The target is a RiboL-PSP-HEPN domain-containing protein from Panagrolaimus sp. PS1159.

Target sequence: MDSDSIKGIVNHTFVLQLLTKGTEQLRRIFRERWDILRTINLDFTEWKNDELSGKELIKLCNSVQSNKKGKVFTLDQSIFKKFKEGKIDFWDITVSNSAIQVVSAAICNLGISTNKKEDKLISDLRVVRNDVVHEKDSKLTEAQFVKYWDRVERVV

Starting minibinder: KSRLTKEDMKEFVSELLKELDKLKEKIKEKYEDNKDDDDEDKGEDAIKKVEDAVQERLELFRRLFR

The two are predicted to dock like this:
């Protein structure tokens, strides 16, 4: 195994670990947008990190999906199960992104714009995670490492 | 706000080192199954390169906490 391959694997491992810390920002953004929603729609309560909050999110999913322009999300059963449990601290990047999409769509349907700077951070994290997870041989070149690290560092 | 705490740093470093130990173990297994003396030297060199790369990258990580 040559030096470039070893460095590439180390680079990949470092970026993956930083992405895990970036997920905490997605969970924070979800909570903030949930609070915006419940300020306007009193049917929604403070997020309590339990199945009751999970049921409220599922109710919101169903409401958003019934919008005639709303093919905004494809939810597989694993994401739906995580929503139902309502325990944000167990949400990975994929679950967190899906939850943000749901609550953001609901806010936008009420005529409220989301924070554009946050939306870029969410998009950057999703793109980097998808690219890194799908990298062949789990290796990053030096140029890829610098690019991905800089983008994720801004989220953390 | 989402500043990383000292506990987050310890957790990150601990998990990272665990994943890198898995890499070192795979390298040792690859070269220990071979009875060629050149392969044993390559295994030690590869492990050193992992350690060197980790140290170089840890300085970038520490920047996040300054």
């Amino acid at each position: 195994m040559d030096s470039d391959s070893i460095k590439g694997i180390v680079n990949h491992t470092f970026v993956l670990q930083l992405l895990t810390k970036g997920t905490e920002q997605l969970r924070r953004i979800f909570r903030e947008r949930w609070d915006i929603l419940r300020t306007i729609n009193l049917d929604f309560t403070e997020w309590k990190n339990d199945e009751l909050s999970g049921k409220e999110l599922i109710k919101l999913c169903n409401s958003v999906q019934s919008n005639k322009k709303g093919k905004v999300f494809t939810l597989d059963q694993s994401i739906f199960k995580k929503f139902k449990e309502g325990k944000i601290d167990f949400w990975d990047i994929t679950v967190s992104n899906s939850a943000i999409q749901v609550v953001s769509a609901a806010i936008c349907n009420l005529g409220i714009s989301t924070n554009k700077k946050e939306d870029k951070l969410i998009s950057d994290l999703r793109v980097v995670r998808n690219d890194v997870v799908h990298e062949k041989d789990s290796k990053l070149t030096e140029a890829q490492f610098v690019k991905y690290w800089d983008r994720v560092e801004r989220v953390v | 706000k989402s500043r990383l705490t000292k506990e987050d740093m310890k957790e990150f470093v601990s998990e990272l080192l665990k994943e890198l130990d898995k890499l070192k173990e795979k390298i040792k297994e690859k070269y220990e199954d071979n009875k060629d003396d050149d392969d044993e030297d390559k295994g030690e060199d590869a492990i050193k390169k992992v350690e060197d790369a980790v140290q170089e990258r840890l300085e970038l990580f520490r920047r996040l906490f300054r």

All structures and outcomes here are computed, with each verdict coming from a structure prediction rather than an assay.

## Step 1: K30→E and A46→M

The swaps fall in the binder's first and second helices, respectively. The starting design has no reliable pose, so neither old residue has assignable contacts. Predicted binding is stronger, and the variant becomes the incumbent, the best design so far. M46 packs against target I6, while E30 only grazes target M1. Added hydrophobic contact may help seat the binder, though neither swap is tested alone.

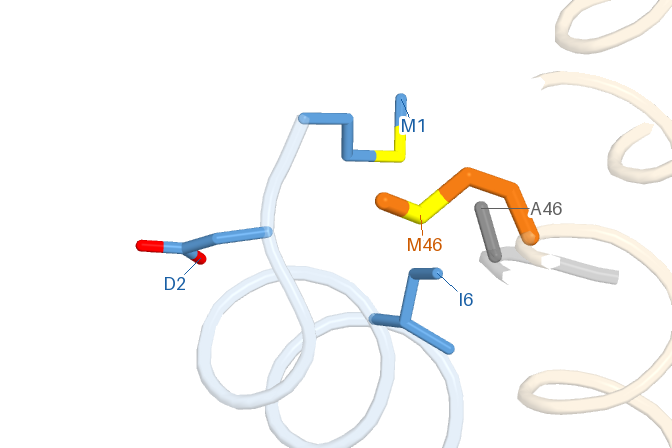
A46→M near target M1, D2 and I6, with the old side chain gray, the new one orange and target residues blue. Each close-up shows one of several predicted models, with close polar atoms joined by dashes; only those that persist from model to model count as bonds in the text.

## Step 2: D38→E and R57→F

Both sit in helix 2. D38 makes no lasting contact, whereas R57 hydrogen-bonds to target N11, forms a salt bridge with E142 and lies against F14 and F145, close to the like-charged K7. The pair underperforms badly in silico, leaving no dependable pose. Phenylalanine cannot make arginine's polar bonds, which makes it the likelier cause.

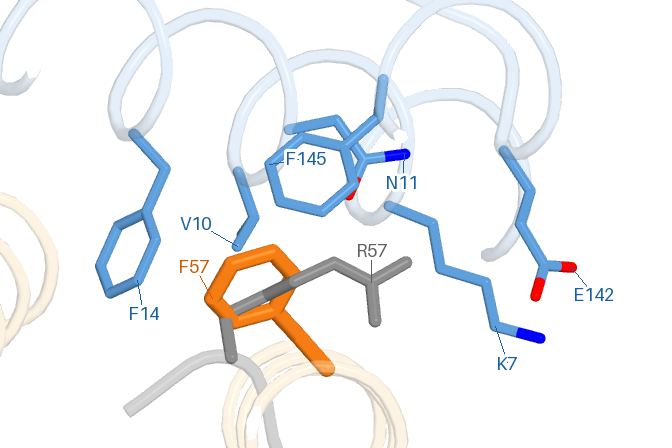
R57→F beside target N11, F14, E142 and F145.

## Step 3: D8→L and L58→K

D8, in helix 1, pairs with target K21 and sits near the acidic E24. L58, in helix 2, rests on target F14. The variant is inferior by the score and cannot be placed with confidence. Removing a salt bridge or putting charge against an aromatic ring could each be responsible.

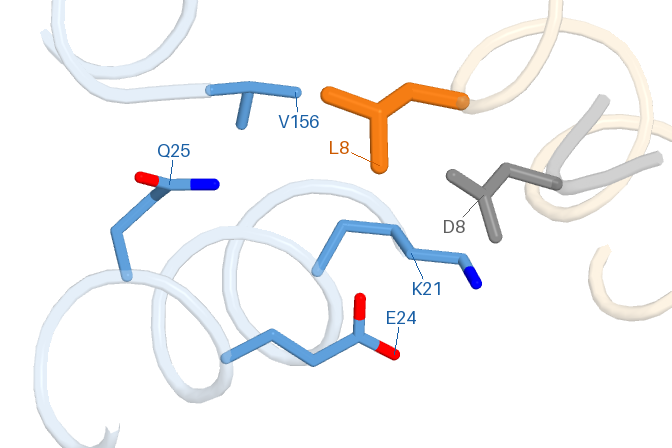
D8→L near target K21, E24 and Q25.

## Step 4: L23→K

L23, in helix 1, packs against target I9. The swap is expected to reduce affinity, and the pose becomes uncertain. A charged side chain probably suits this nonpolar contact poorly.

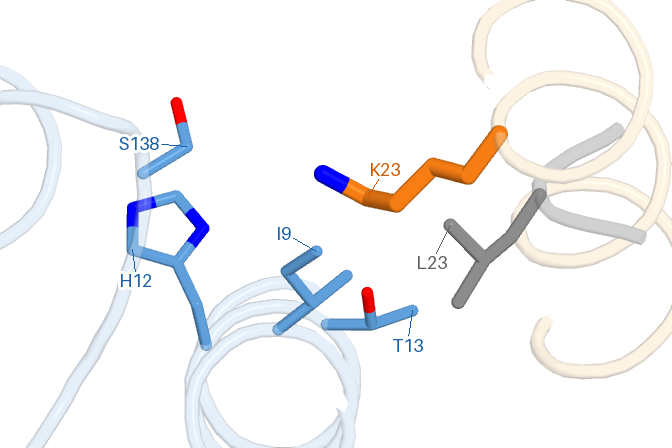
L23→K beside target I9, H12 and T13.

## Step 5: A53→V

A53, in helix 2, touches target V10. Predicted binding is essentially unchanged, so the incumbent stays. Valine also reaches target K7, and binder F12 meets target F14, but binder E56 loses its salt bridge to K7. These small changes may cancel.

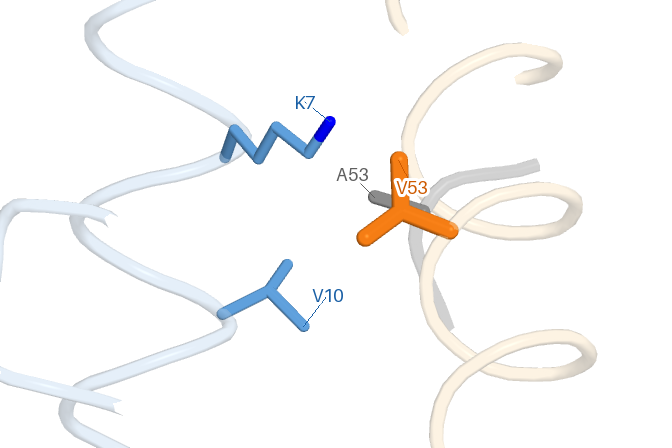
A53→V with target K7 and V10.

## Step 6: E19→Y and A53→F

E19, in helix 1, only brushes target T13 and Q17, and A53 sits on target V10. The variant ties with the incumbent in silico and is not kept. Y19 packs against target T13, and F53 spans K7, V10 and N11. Binder L16 and L20 lose their contact with T13, however, so packing seems to be redistributed rather than improved.

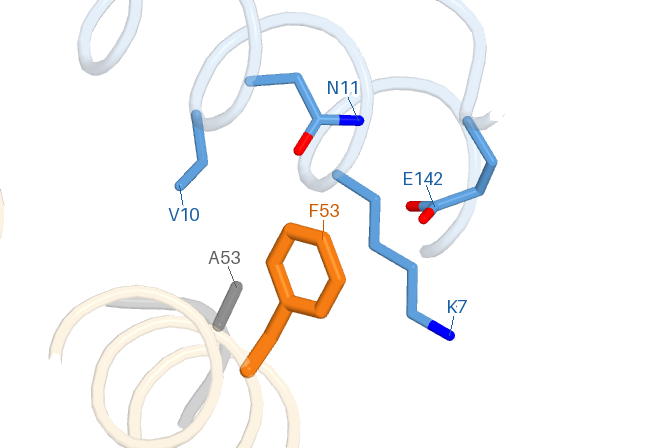
A53→F among target K7, V10 and N11.

## Step 7: A53→I

The alanine against target V10 now becomes isoleucine. By the score the two designs are about level, and alanine stays. Like valine, I53 touches target K7 and V10 while the binder's E56 salt bridge disappears. The position appears to accept larger hydrophobic residues without rewarding them.

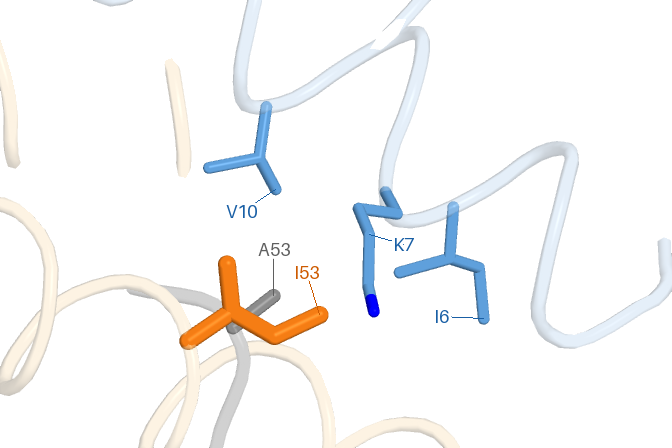
A53→I beside target I6, K7 and V10.

## Step 8: I27→E and R57→H

I27, in helix 1, contacts target M1, while R57 bonds to target N11 and E142 and lies on F14 and F145. Predicted binding is weaker, with no trustworthy pose. Glutamate is a poor partner for methionine, and histidine is shorter than arginine and mostly uncharged, so either could contribute.

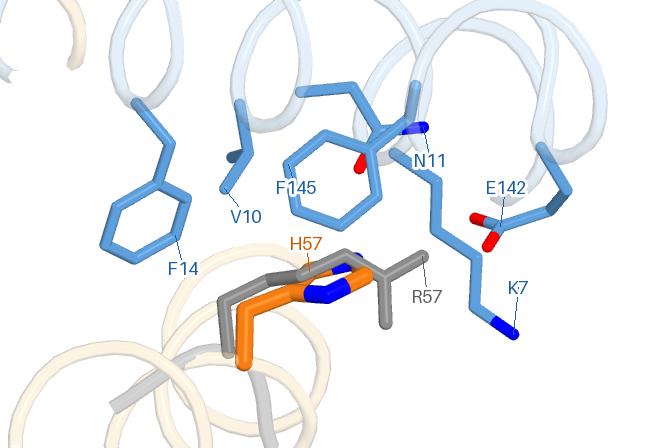
R57→H near target N11, F14, E142 and F145.

## Step 9: L16→F

L16, in helix 1, lies against target T13, F14 and Q17. This swap is expected to enhance affinity greatly and gives the new incumbent.

F16 touches the same residues, and the ring plausibly fills this stretch of the target helix more fully. Its neighbors also settle in, with binder F12 reaching target F14, E19 reaching T13 and L20 reaching V10. The gain comes even though binder V54 and L58 leave target F14, and binder F61 leaves target W149.

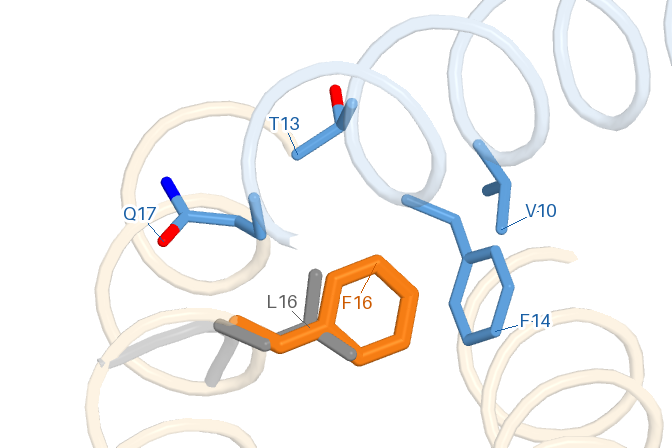
L16→F against target V10, T13, F14 and Q17.

## Step 10: R57→V

R57 still combines bonds to target N11 and E142 with packing on F14 and F145. Valine underperforms in silico. It packs against target V10, N11, F14 and F145 but makes neither the hydrogen bond nor the salt bridge, and the binder's R3 and M46 each lose a contact. Nonpolar packing alone seems insufficient here.

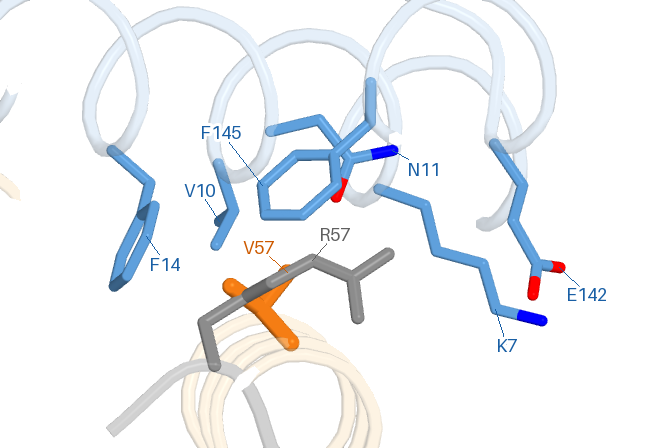
R57→V with target V10, N11, F14, E142 and F145.

## Step 11: R57→S and L60→F

Next to R57 and its bonds to target N11 and E142, L60 in helix 2 rests on target F145 and W149. Predicted binding is much weaker, and no reliable pose emerges. Serine lacks arginine's reach and charge, which might explain the drop without any help from F60.

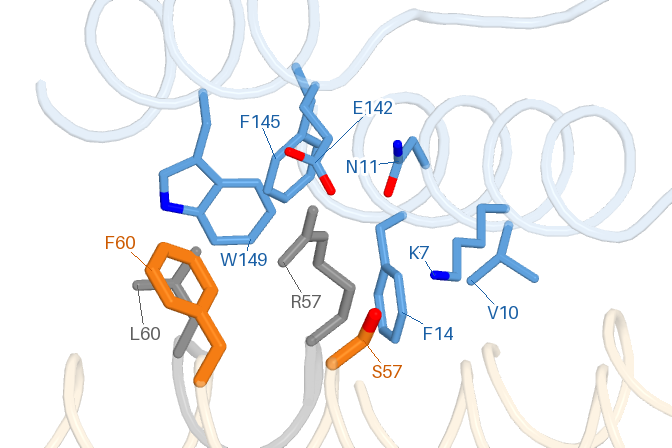
R57→S and L60→F near target N11, E142, F145 and W149.

## Step 12: R3→Q and L60→R

R3, in the binder's N-terminal loop, packs against target V156 and shares a backbone hydrogen bond with it, near the like-charged R28. L60 covers target F145 and W149. The variant is far inferior by the score, and its placement is uncertain. Charge on that aromatic patch is a plausible cause, but the loop swap may also matter.

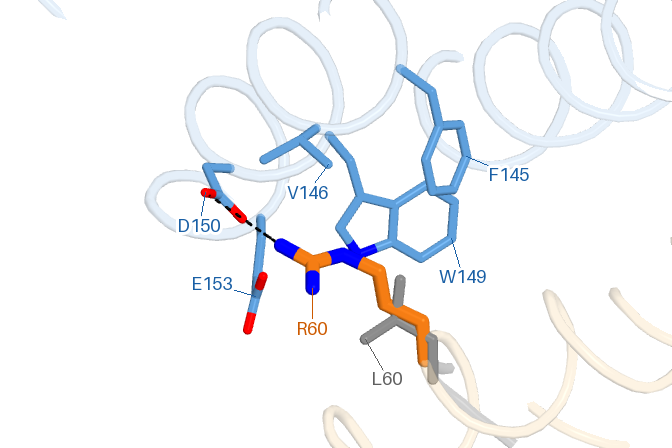
L60→R beside target F145, W149 and E153.

## Step 13: L4→Q and E56→Q

Loop residue L4 contacts target K21 and V156, and E56 in helix 2 pairs with target K7. Together the swaps are expected to reduce affinity sharply, and the pose is no longer dependable. Since the E56 salt bridge vanishes at no net cost in steps 5 and 7, the loss of a hydrophobic residue at position 4 is the stronger suspect.

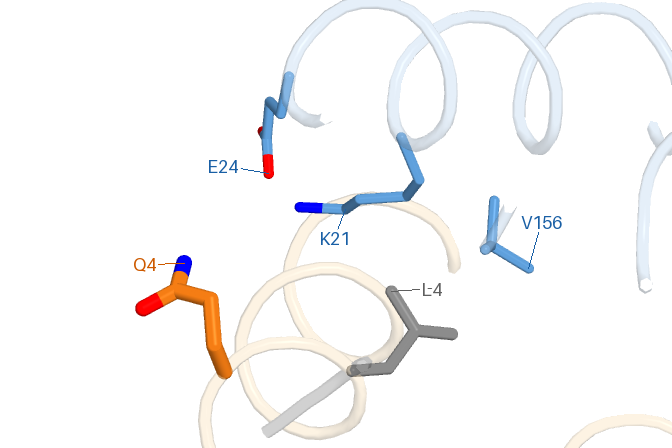
L4→Q near target K21, E24 and V156, with the variant laid onto the earlier design's pose.

## Step 14: L4→F and Y31→F

L4 sits against target K21 and V156, while Y31 in helix 1 hardly reaches target M1. The variant outperforms the incumbent in silico and replaces it.

F4 extends the packing to target Q25 and V155, and F31 makes no lasting contact. Binder R3 gives up its backbone bond to target V156 and its closeness to R28, gaining a bond to Q25, packing on I29 and a salt bridge with E32. A better-anchored loop is the likely explanation, although the swaps are not separated.

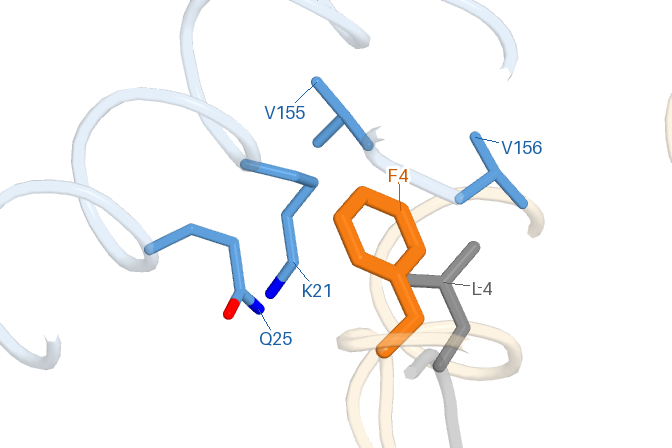
L4→F among target K21, Q25, V155 and V156.

## Step 15: D8→R and F65→Y

D8 now forms salt bridges with target K21 and R28 and a hydrogen bond with Q25. F65, in helix 2, touches target V156. Predicted binding holds roughly steady, and neither swap is kept.

The pose shifts. R8 bonds to the backbone of target V156, Y65 bonds to W149 and E153, and binder R3 leaves target Q25 for D150 and E153. One polar network apparently substitutes for another.

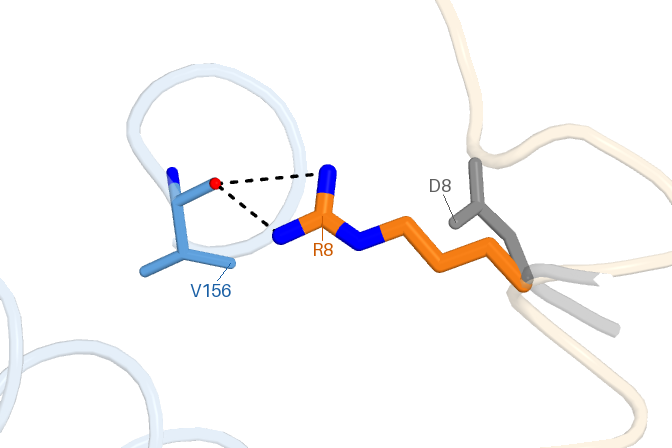
D8→R beside target V156, with the old binder laid onto the new pose.

## Step 16: K1→Q

K1, at the tip of the binder's loop, has no stable partner. The swap makes no real difference in silico and is dropped. Q1 only skims target K117, which suggests this position contributes little.

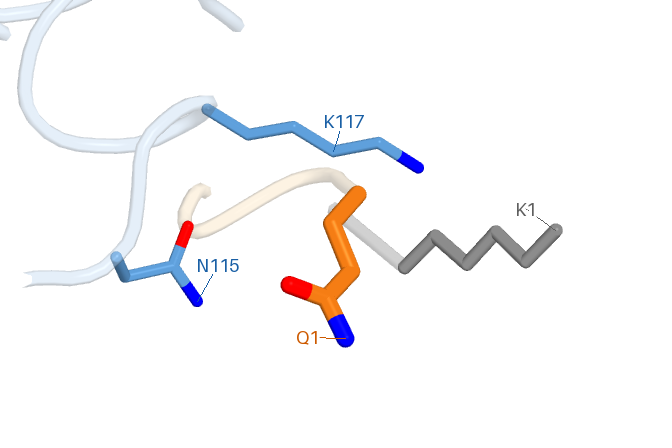
K1→Q near target N115 and K117.

## Step 17: T5→F and L64→Y

Loop residue T5 grazes target R28, and L64 in helix 2 packs against target W149 and V156. The pair underperforms by a wide margin in silico. F5 finds no steady partner, and Y64 keeps W149 but loses V156. Binder S2 and R3 also lose contacts with target V156, Q25 and I29, so either bulky ring may be unseating the loop.

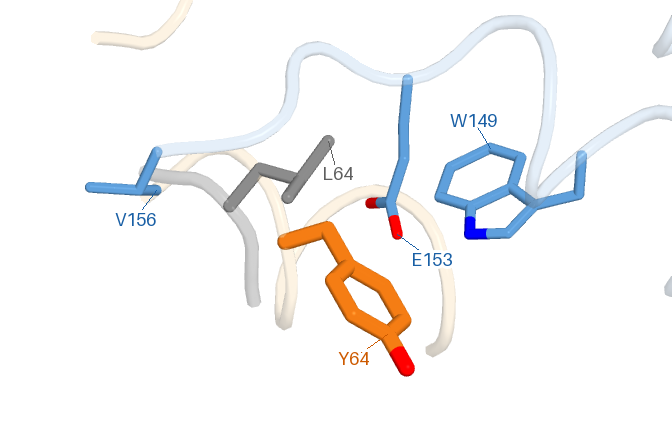
L64→Y with target W149, E153 and V156.

## Step 18: R57→H

Histidine is tried alone in place of the arginine that links target N11, F14, E142 and F145. Predicted binding is far weaker. H57 keeps a hydrogen bond to N11 and packs on V10 and F145, but loses F14 and the E142 salt bridge, and binder S2 and R3 shed contacts too. Every replacement tried here lacks arginine's length and full positive charge, which probably both matter.

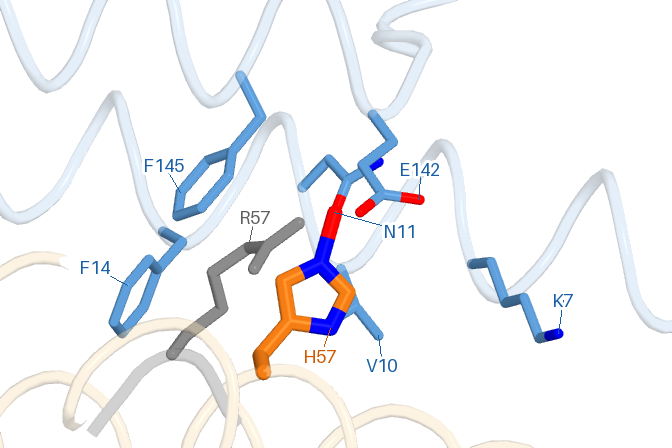
R57→H among target V10, N11, F14, E142 and F145.

## What the target wants

The best design is the incumbent from step 14, carrying L4→F, L16→F, K30→E, Y31→F and A46→M. It is far superior to the start by the score, and its interface is predicted with confidence.

Final sequence: KSRFTKEDMKEFVSEFLKELDKLKEKIKEEFEDNKDDDDEDKGEDMIKKVEDAVQERLELFRRLFR

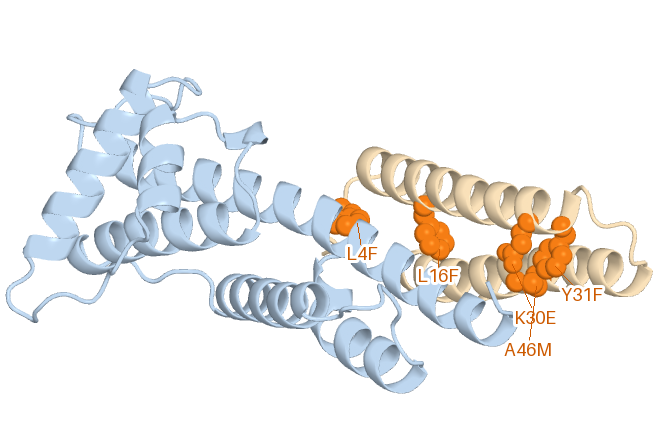
The final complex, with the target pale blue, the binder pale orange and the side chains that differ from the start as orange spheres.

The predictions favor hydrophobic cover along the target's N-terminal helix. Binder F16, on target V10, T13, F14 and Q17, is the clearest single gain. Binder F12, L20, L23 and M46 extend that cover. Position 57 favors arginine, which packs on aromatic rings while bonding to target N11 and E142.

Near the target's C-terminus, the predictions favor phenylalanine at binder position 4, against V155 and V156, and leucines at 60 and 64, over F145, W149 and V156, though this evidence comes from paired swaps. Binder R3 and D8 add salt bridges, but another polar arrangement does about as well.

They disfavor replacing R57 or putting lysine at 23 and, less certainly, placing charged or polar residues at 4, 27, 58 or 60, or larger rings at 5 and 64 together. Extra bulk at 53 and glutamine at 1 bring no predicted benefit.